# A three-helix minibinder on shikimate kinase: reading the interface one mutation at a time

## The starting design and how it sits

The target is shikimate kinase from the bacterium *Ferroacidibacillus organovorans*, an enzyme that attaches a phosphate group to shikimate. The binder is a minibinder of 84 residues. Every pose and every effect on binding described here was computed by a structure prediction model, so these are plausible estimates, not laboratory findings.

Target sequence: MWISLIGFTGSGKSTVGRALGSSYGLLCYDLDAWIERKAGERIPTLFARYGETHFRKLEHEILKDLLDHYTPGVLVTGGGAVLMEENRLQMQEKSFVVSLRVPLAIIRERLRNDRQRPLLQGGNFDERLSALYFEREKHYQFAHLLLERTDTVHDIHRIYGSFLDHLVKFH

Starting binder sequence: MAKKKTKKEKIEEEKETYSFSIDVLERALKKGLFEGVPKKDLKKLKKKFKKMKKLEKKAEKTGKYDFEPLYKLFRFVWKLLPSP

Structure prediction before any mutation:
């Protein structure tokens, strides 16, 4: 069974996913990196060239392929993967889904100097970030575990322990 | 900025994390999660688990929690989990 990490941009999904890999020996899969590798293009270019609908379809196809055909490990998702219901259903069925939650204030500090995020550009950064953060929160409710982040060492033990409990309950 | 934790608070979190991880693995063993695993591997897992419980008792007395033995145990556990 897979472990899927979801959460808002800046929640540390990649950091936690790599720590699970390095500490517990799990394979760590970055969905966005797999999308770029398969498409041969960077995600911003895919959005600009083909639009969001095409990107979400490609994202869904690669997510499904990973969950169905690759050796189980940790799947790190982009912040928008949860927007498609089919992705939520696939992750919930085929993995233990962990939502990483970080307070908005901390997200704001992590993203303040990030000029590479189109949705946060054009002025009124704090207002745009807040609107996006709360819009996305409802899409994380399908997770098996809501993890309020603390430190990475504590977080990975809580994830792995909760994953074993999940397996025991459904054994 | 998030408030920095005291040394006592960090040790208590480490104690709770360590205890939770061991308790979950104990439940998994008792509920038969690993019964389909080769008998050699199950025996090895139980032996490693007993050693880990002794390390937990020592850590509770000293207040020093070493997570590397716990990581090694759970790396072994991951290899034994049922196929998806």
């Amino acid at each position: 069974m897979w472990i899927s990490l979801i959460g808002f941009t800046g929640s540390g999904k990649s950091t936690v996913g790599r720590a699970l890999g390095s500490s517990y020996g799990l394979l760590c899969y970055d969905l966005d990196a797999w999308i770029e590798r398969k498409a041969g293009e960077r995600i911003p270019t895919l959005f600009a060239r083909y639009g969001e609908t095409h990107f979400r379809k490609l994202e869904h196809e690669i997510l499904k392929d990973l969950l169905d055909h690759y050796t189980p490990g940790v799947l790190v998702t982009g912040g928008g993967a949860v927007l498609m219901e089919e992705n939520r259903l696939q992750m919930q069925e085929k993995s233990f889904v962990v939502s990483l939650r970080v307070p908005l204030a901390i997200i704001r500090e992590r993203l303040r100097n990030d000029r590479q995020r189109p949705l946060l550009q054009g002025g009124n950064f704090d207002e745009r970030l807040s609107a996006l953060y709360f819009e996305r929160e409802k899409h994380y409710q399908f997770a098996h575990l809501l993890l309020e982040r603390t430190d990475t060492v504590h977080d990975i033990h809580r994830i792995y322990g909760s994953f074993l409990d999940h397996l025991v309950k459904f054994h | 900025m998030a408030k920095k934790k005291t040394k006592k608070e960090k040790i208590e979190e480490e104690k709770e994390t360590y205890s939770f991880s061991i308790d979950v693995l104990e439940r998994a063993l008792k509920k038969g999660l690993f019964e389909g695993v080769p008998k050699k591997d199950l025996k090895k897992l139980k032996k490693k688990f007993k050693k880990m419980k002794k390390l937990e008792k020592k850590a509770e007395k000293t207040g020093k929690y070493d997570f590397e033995p716990l990581y090694k145990l759970f790396r072994f556990v991951w290899k034994l989990l049922p196929s998806p």

The binder folds into three helices, and helices 1 and 3 do most of the touching. They lie against the helical stretch of the target from V153 to V168, with further contacts to the target's S22, S23 and Y24. On helix 1, F20 and V24 sat against G161, while R27 formed a salt bridge with D165. On helix 3, L70 and Y71 packed on H157, and F74 and W78 reached Y160. W78 also filled a spot beside L26 and F163. Past the helix, L81 and P84 added contacts from the chain's end.

## The binder's first residues and the start of helix 1

Trial 1 made one mutation, A2N, in the loop before helix 1. It made no real difference to predicted binding, so the starting design remained the best design so far. Neither A2 nor N2 held a steady contact with the target. Elsewhere, the binder's R75 lost a hydrogen bond to the backbone of S22, with no visible cost in the ranking.

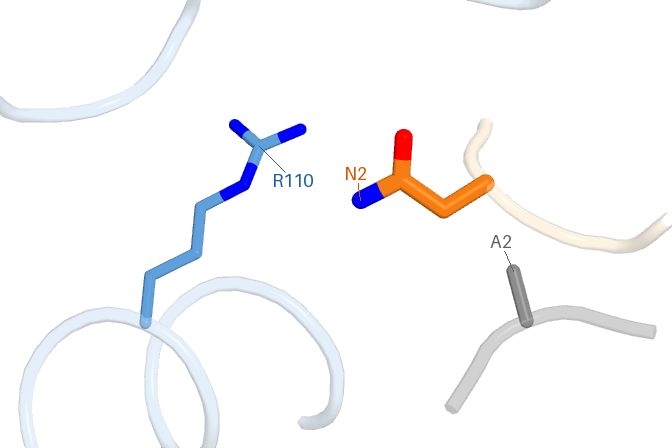
A2N, with the old side chain in gray, the new one in orange and the target's R110 in blue; the old binder is laid onto the new pose. In every panel, a dashed line is a polar contact in that particular model; the text follows the consensus of the predictions, so the two can differ.

Trial 2 combined M1L, E13L and E35S. Together they are predicted to improve binding, and all three were carried forward. E13, on helix 1, had sat close to the target's D151, negative charge facing negative charge; L13 packed on D151 and H154 instead. Removing that repulsion probably helped, though the trial can't separate it from the other two changes. L1 only grazed R110, R149 and T150, and position 35, in a loop, had no steady contact before or after.

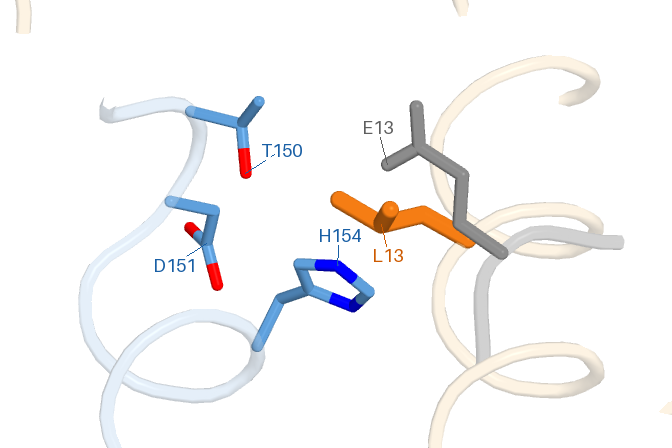
E13L on helix 1, shown with the target's T150, D151 and H154.

## Helix 1 near D165 and the end of helix 3

Trial 3 combined R27N, K31L and W78Y. The set underperformed in silico by a wide margin, and the best design so far was kept. Before the change, R27 bridged to D165, K31 packed on V168, and W78 lay against L26, Y160 and F163. The model gave no trustworthy pose for the variant, so its new contacts can't be read. N27 has no charge to offer D165 and Y78 is smaller than tryptophan, but which change did the harm is unknown.

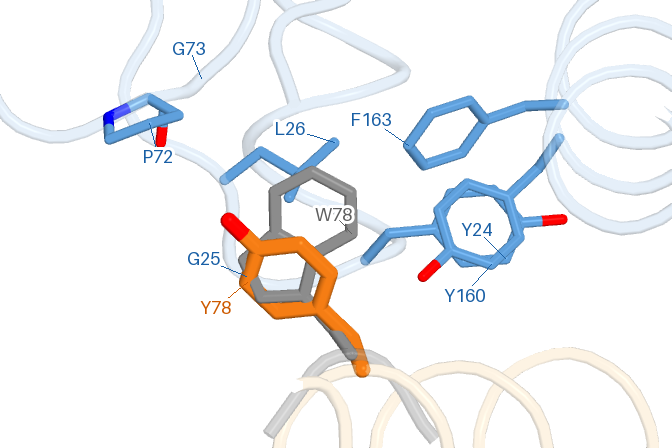
W78Y on helix 3, shown with the target's Y24, G25, L26, P72, G73, Y160 and F163.

Trial 4 made one mutation, V77Y, on helix 3. It is computed to be strongly unfavorable and was not kept. V77 had packed on the target's Y160 and L164. Tyrosine is much larger than valine, and the likeliest reading is that the space there could not take it. The predicted pose was too uncertain to show where the new ring would go.

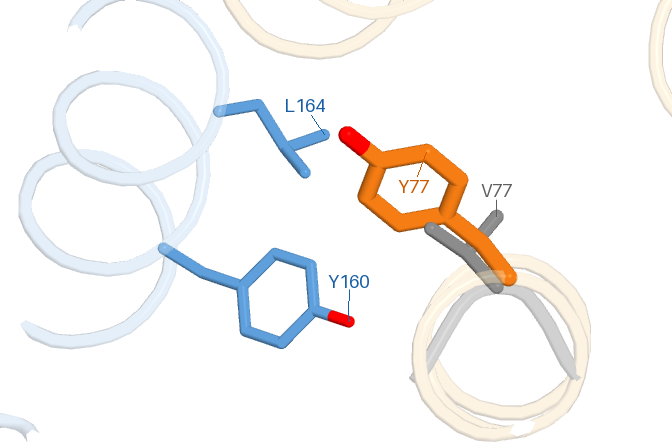
V77Y, laid onto the earlier design's pose, with the target's Y160 and L164.

## Helix 1 opposite H154

Trial 5 made one mutation, E14D, on helix 1. It outperforms the previous best in silico, and D14 was carried forward. E14 had made no steady contact, whereas D14 formed a hydrogen bond to H154. Both side chains are acidic, but aspartate is shorter, which may suit this spot better. Nearby, T17 gave up its own hydrogen bond to H154 and packed on it instead, while F20 gained a contact with S162.

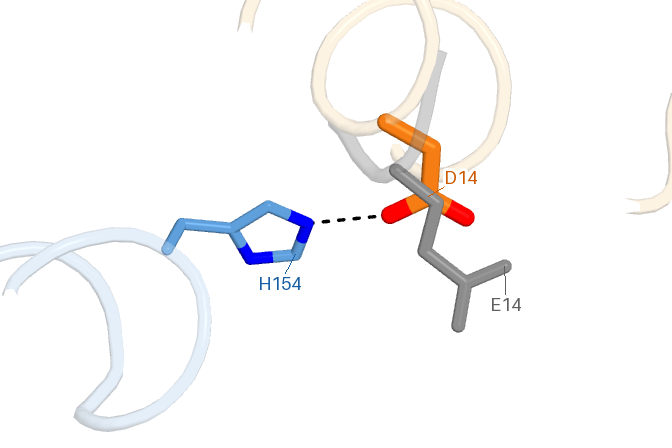
E14D on helix 1, shown with the target's H154.

Trial 6 combined R27Q, L70D and P84V. The combination is predicted to impair binding severely, so the best design so far stood. Three contacts were at stake: the salt bridge from R27 to D165, the packing of L70 on H157, and the packing of P84 on P72. Glutamine removes a charge and aspartate puts one where a greasy side chain had been. Either could plausibly hurt, but the pose was unreliable and the trial can't tell them apart.

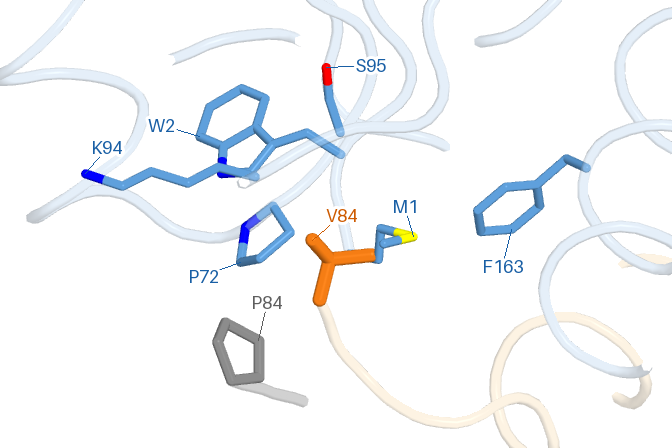
P84V, laid onto the earlier design's pose, with the target's M1, W2, P72, K94, S95 and F163.

Trial 7 combined L1I, L13R and R27M. This group is computed to be highly unfavorable, and none of it was kept. L1 had packed on R110 and R149, L13 on H154, and R27 had held its bridge to D165. Methionine cannot replace that charge, which may be part of the loss. With three changes and no dependable pose, the blame stays shared.

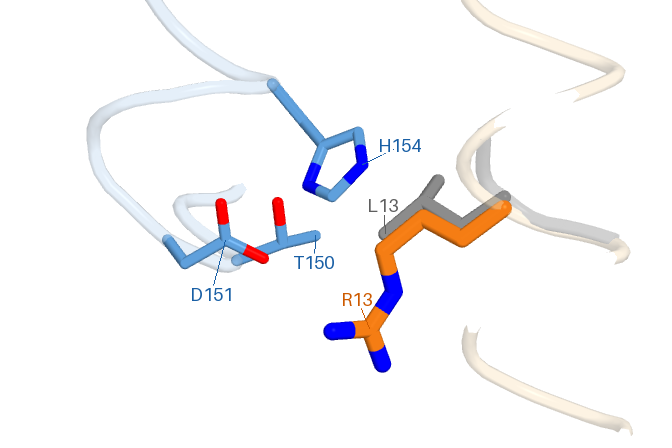
L13R, laid onto the earlier design's pose, with the target's T150, D151 and H154.

## F20 and the R158 to S162 stretch

Trial 8 made one mutation, F20A, in the middle of helix 1. It underperforms in silico by a large margin, and F20 stayed. The phenylalanine had packed on R158, G161 and S162; the alanine held no steady contact with any of them. Since this was the only change, the loss points to the large aromatic side chain itself.

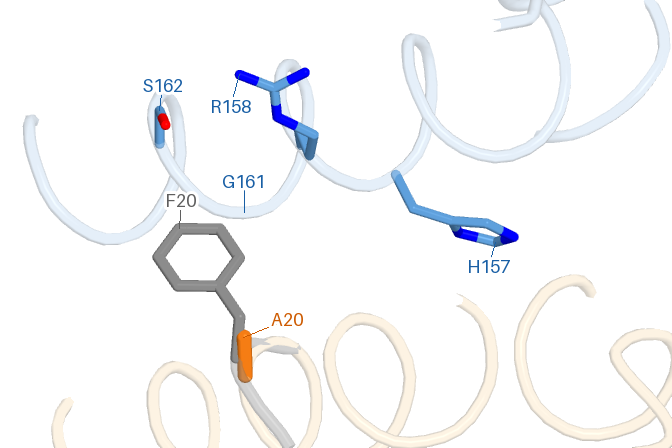
F20A on helix 1, shown with the target's H157, R158, G161 and S162.

## Helix 3 opposite Y160

Trial 9 combined L1I, R75L and V77F. Together they are predicted to impair binding heavily, and the best design so far was unchanged. R75 had made a hydrogen bond to the backbone of S23 and packed on S23 and Y24; leucine can't form that bond with its side chain. V77F again put a large ring near Y160 and L164. Both are reasonable suspects, but no confident pose was available to choose between them.

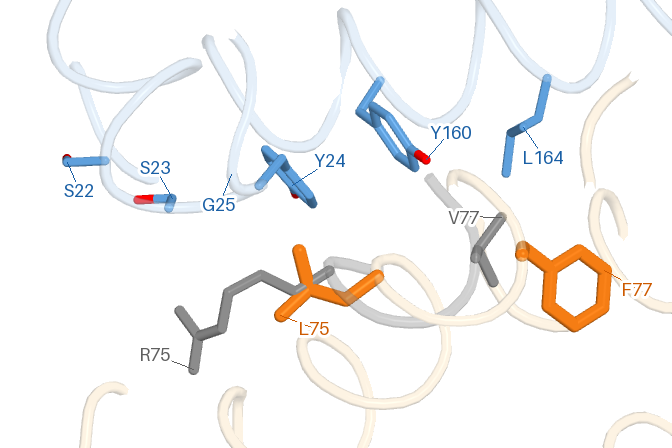
R75L and V77F on helix 3, shown with the target's S22, S23, Y24, G25, Y160 and L164.

Trial 10 combined K58E and V77S. The pair is computed to be favorable, and both mutations were carried forward. Position 58, on helix 2, had no steady contact with either residue. At position 77, valine's packing on Y160 and L164 gave way to a hydrogen bond from S77 to Y160. The neighboring W78 also gained contacts with P72 and G73. A small, polar residue seems to fit here, though K58E's share was not tested separately.

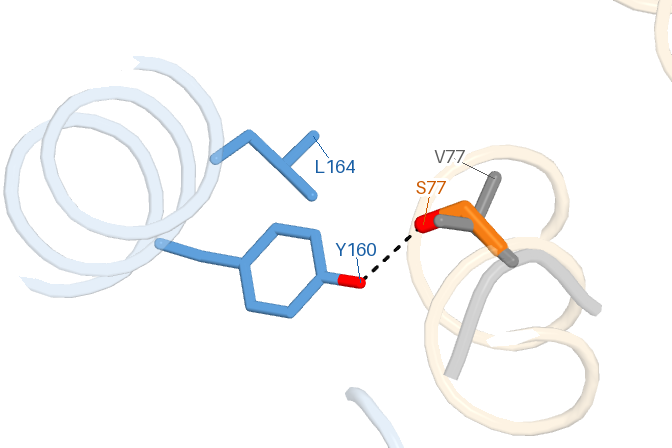
V77S on helix 3, shown with the target's Y160 and L164.

## The chain ends, Y71 and V24

Trial 11 combined A2N, Y71M and P84N. The result was a tie with the best design so far, which was kept. On helix 3, Y71 had packed on S23 and H157, while M71 packed on S23 and Y24. N84, near the chain's end, only brushed P72. The salt bridge between the binder's K5 and D151 disappeared, and D14 now met H154 through its backbone, not its side chain. New packing by I11 on V153 and L13 on H157 may have balanced the losses.

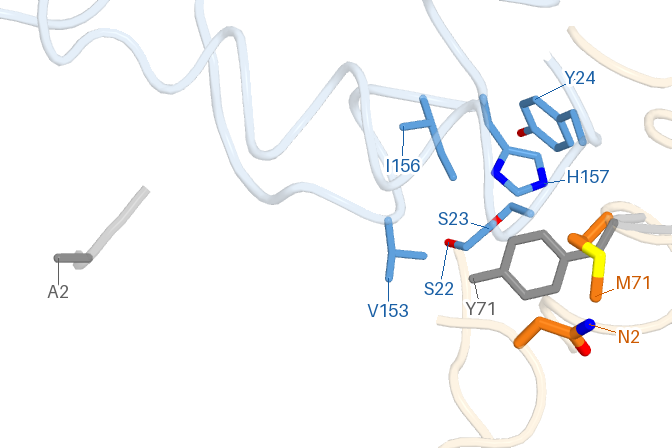
Y71M and A2N, shown with the target's S22, S23, Y24, V153, I156 and H157.

Trial 12 combined V24S and P84N. Predicted binding was about level, and neither mutation was kept. V24, on helix 1, had packed on G161, L164 and D165; the smaller S24 kept only G161. N84 lightly touched M1 and P72. L25 picked up packing on L164 as L81 lost it, a possible reason the total barely moved. The K5 bridge to D151 was absent again.

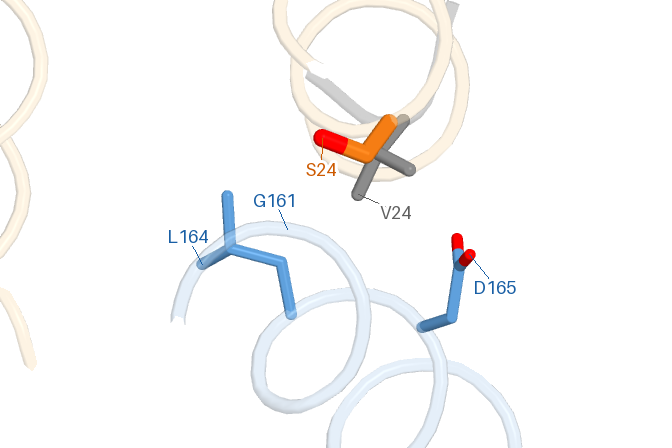
V24S, from the V24S and P84N pair, shown with the target's G161, L164 and D165.

## Helix 3 opposite H157, and two single changes

Trial 13 made one mutation, L70H, on helix 3. It is predicted to impair binding greatly, so L70 stayed. Leucine had packed on H157, while H70 scarcely met it. The whole binder also shifted on the target, and F20 lost its contact with R158. Histidine is more polar than leucine, which probably makes it a poorer packing partner here.

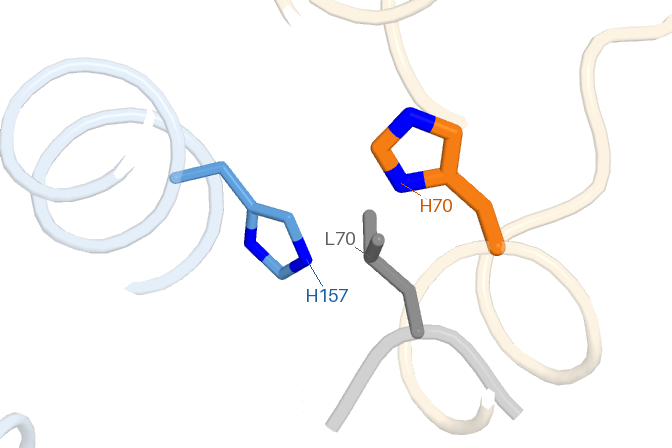
L70H on helix 3, shown with the target's H157.

Trial 14 made one mutation, V24S. On its own it was computed to be neutral, and V24 was kept. The contacts with L164 and D165 went and the one with G161 remained, while L25 again took up packing on L164 as L81 let go. That exchange may explain the even result.

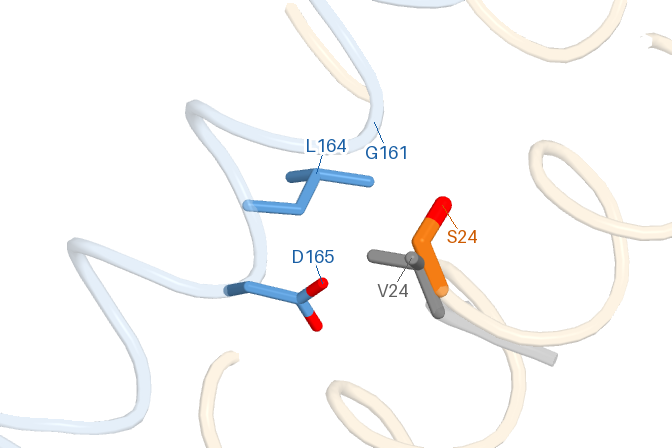
V24S as a single change, shown with the target's G161, L164 and D165.

Trial 15 made one mutation, P84N. It also left predicted binding essentially where it was, and P84 was kept. The proline's packing on P72 was replaced by a faint touch on M1. F74 gained packing on H157, and the K5 bridge to D151 was lost. P84's contact appears to matter little.

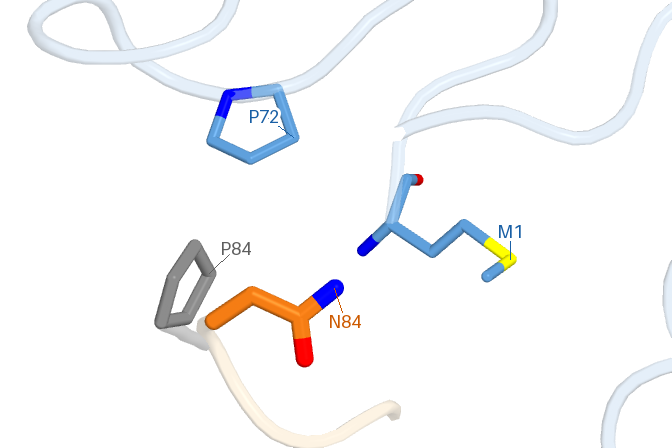
P84N near the end of the chain, shown with the target's M1 and P72.

## The best design overall

The best design overall was the one reached in trial 10, carrying M1L, E13L, E35S, E14D, K58E and V77S. It is predicted to bind far better than the starting design.

Final binder sequence: LAKKKTKKEKIELDKETYSFSIDVLERALKKGLFSGVPKKDLKKLKKKFKKMKKLEKEAEKTGKYDFEPLYKLFRFSWKLLPSP

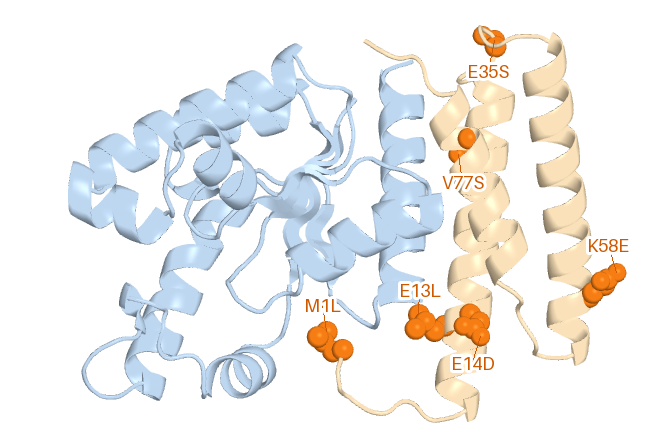
The whole final complex, with the target in pale blue, the binder in pale orange and the side chains that differ from the start as orange spheres.

## What this target wants from a binder

The predictions favor a greasy core laid along the target's helical stretch from H154 to L164. The clearest evidence comes from single changes. Position 20 needs a large aromatic side chain against R158, G161 and S162. Position 70 needs a greasy one against H157: histidine fared much worse, and aspartate did so too in a mixed set.

Position 77, facing Y160, favors something small. Tyrosine alone was strongly disfavored, phenylalanine was part of a set that did badly, and serine came with a gain, though alongside K58E. Position 14 favors aspartate, which can hydrogen-bond to H154.

Other lessons are less certain. Every set that removed the positive charge of R27, opposite D165, did much worse, but always with other mutations present. Leucine at position 13 looks better than glutamate beside D151, and arginine there did poorly, again only in mixed sets. W78 and R75 are sensible to keep for their contacts, though neither was tested alone.

Some places are forgiving. Asparagine at position 2 or 84 and serine at position 24 changed little, and methionine at 71 was tolerated in a set. The K5 bridge to D151 vanished in several variants that ranked level, so it seems dispensable. What the predictions advise against is bulky rings at 77, polar side chains at 70, shrinking F20, and negative charge next to D151.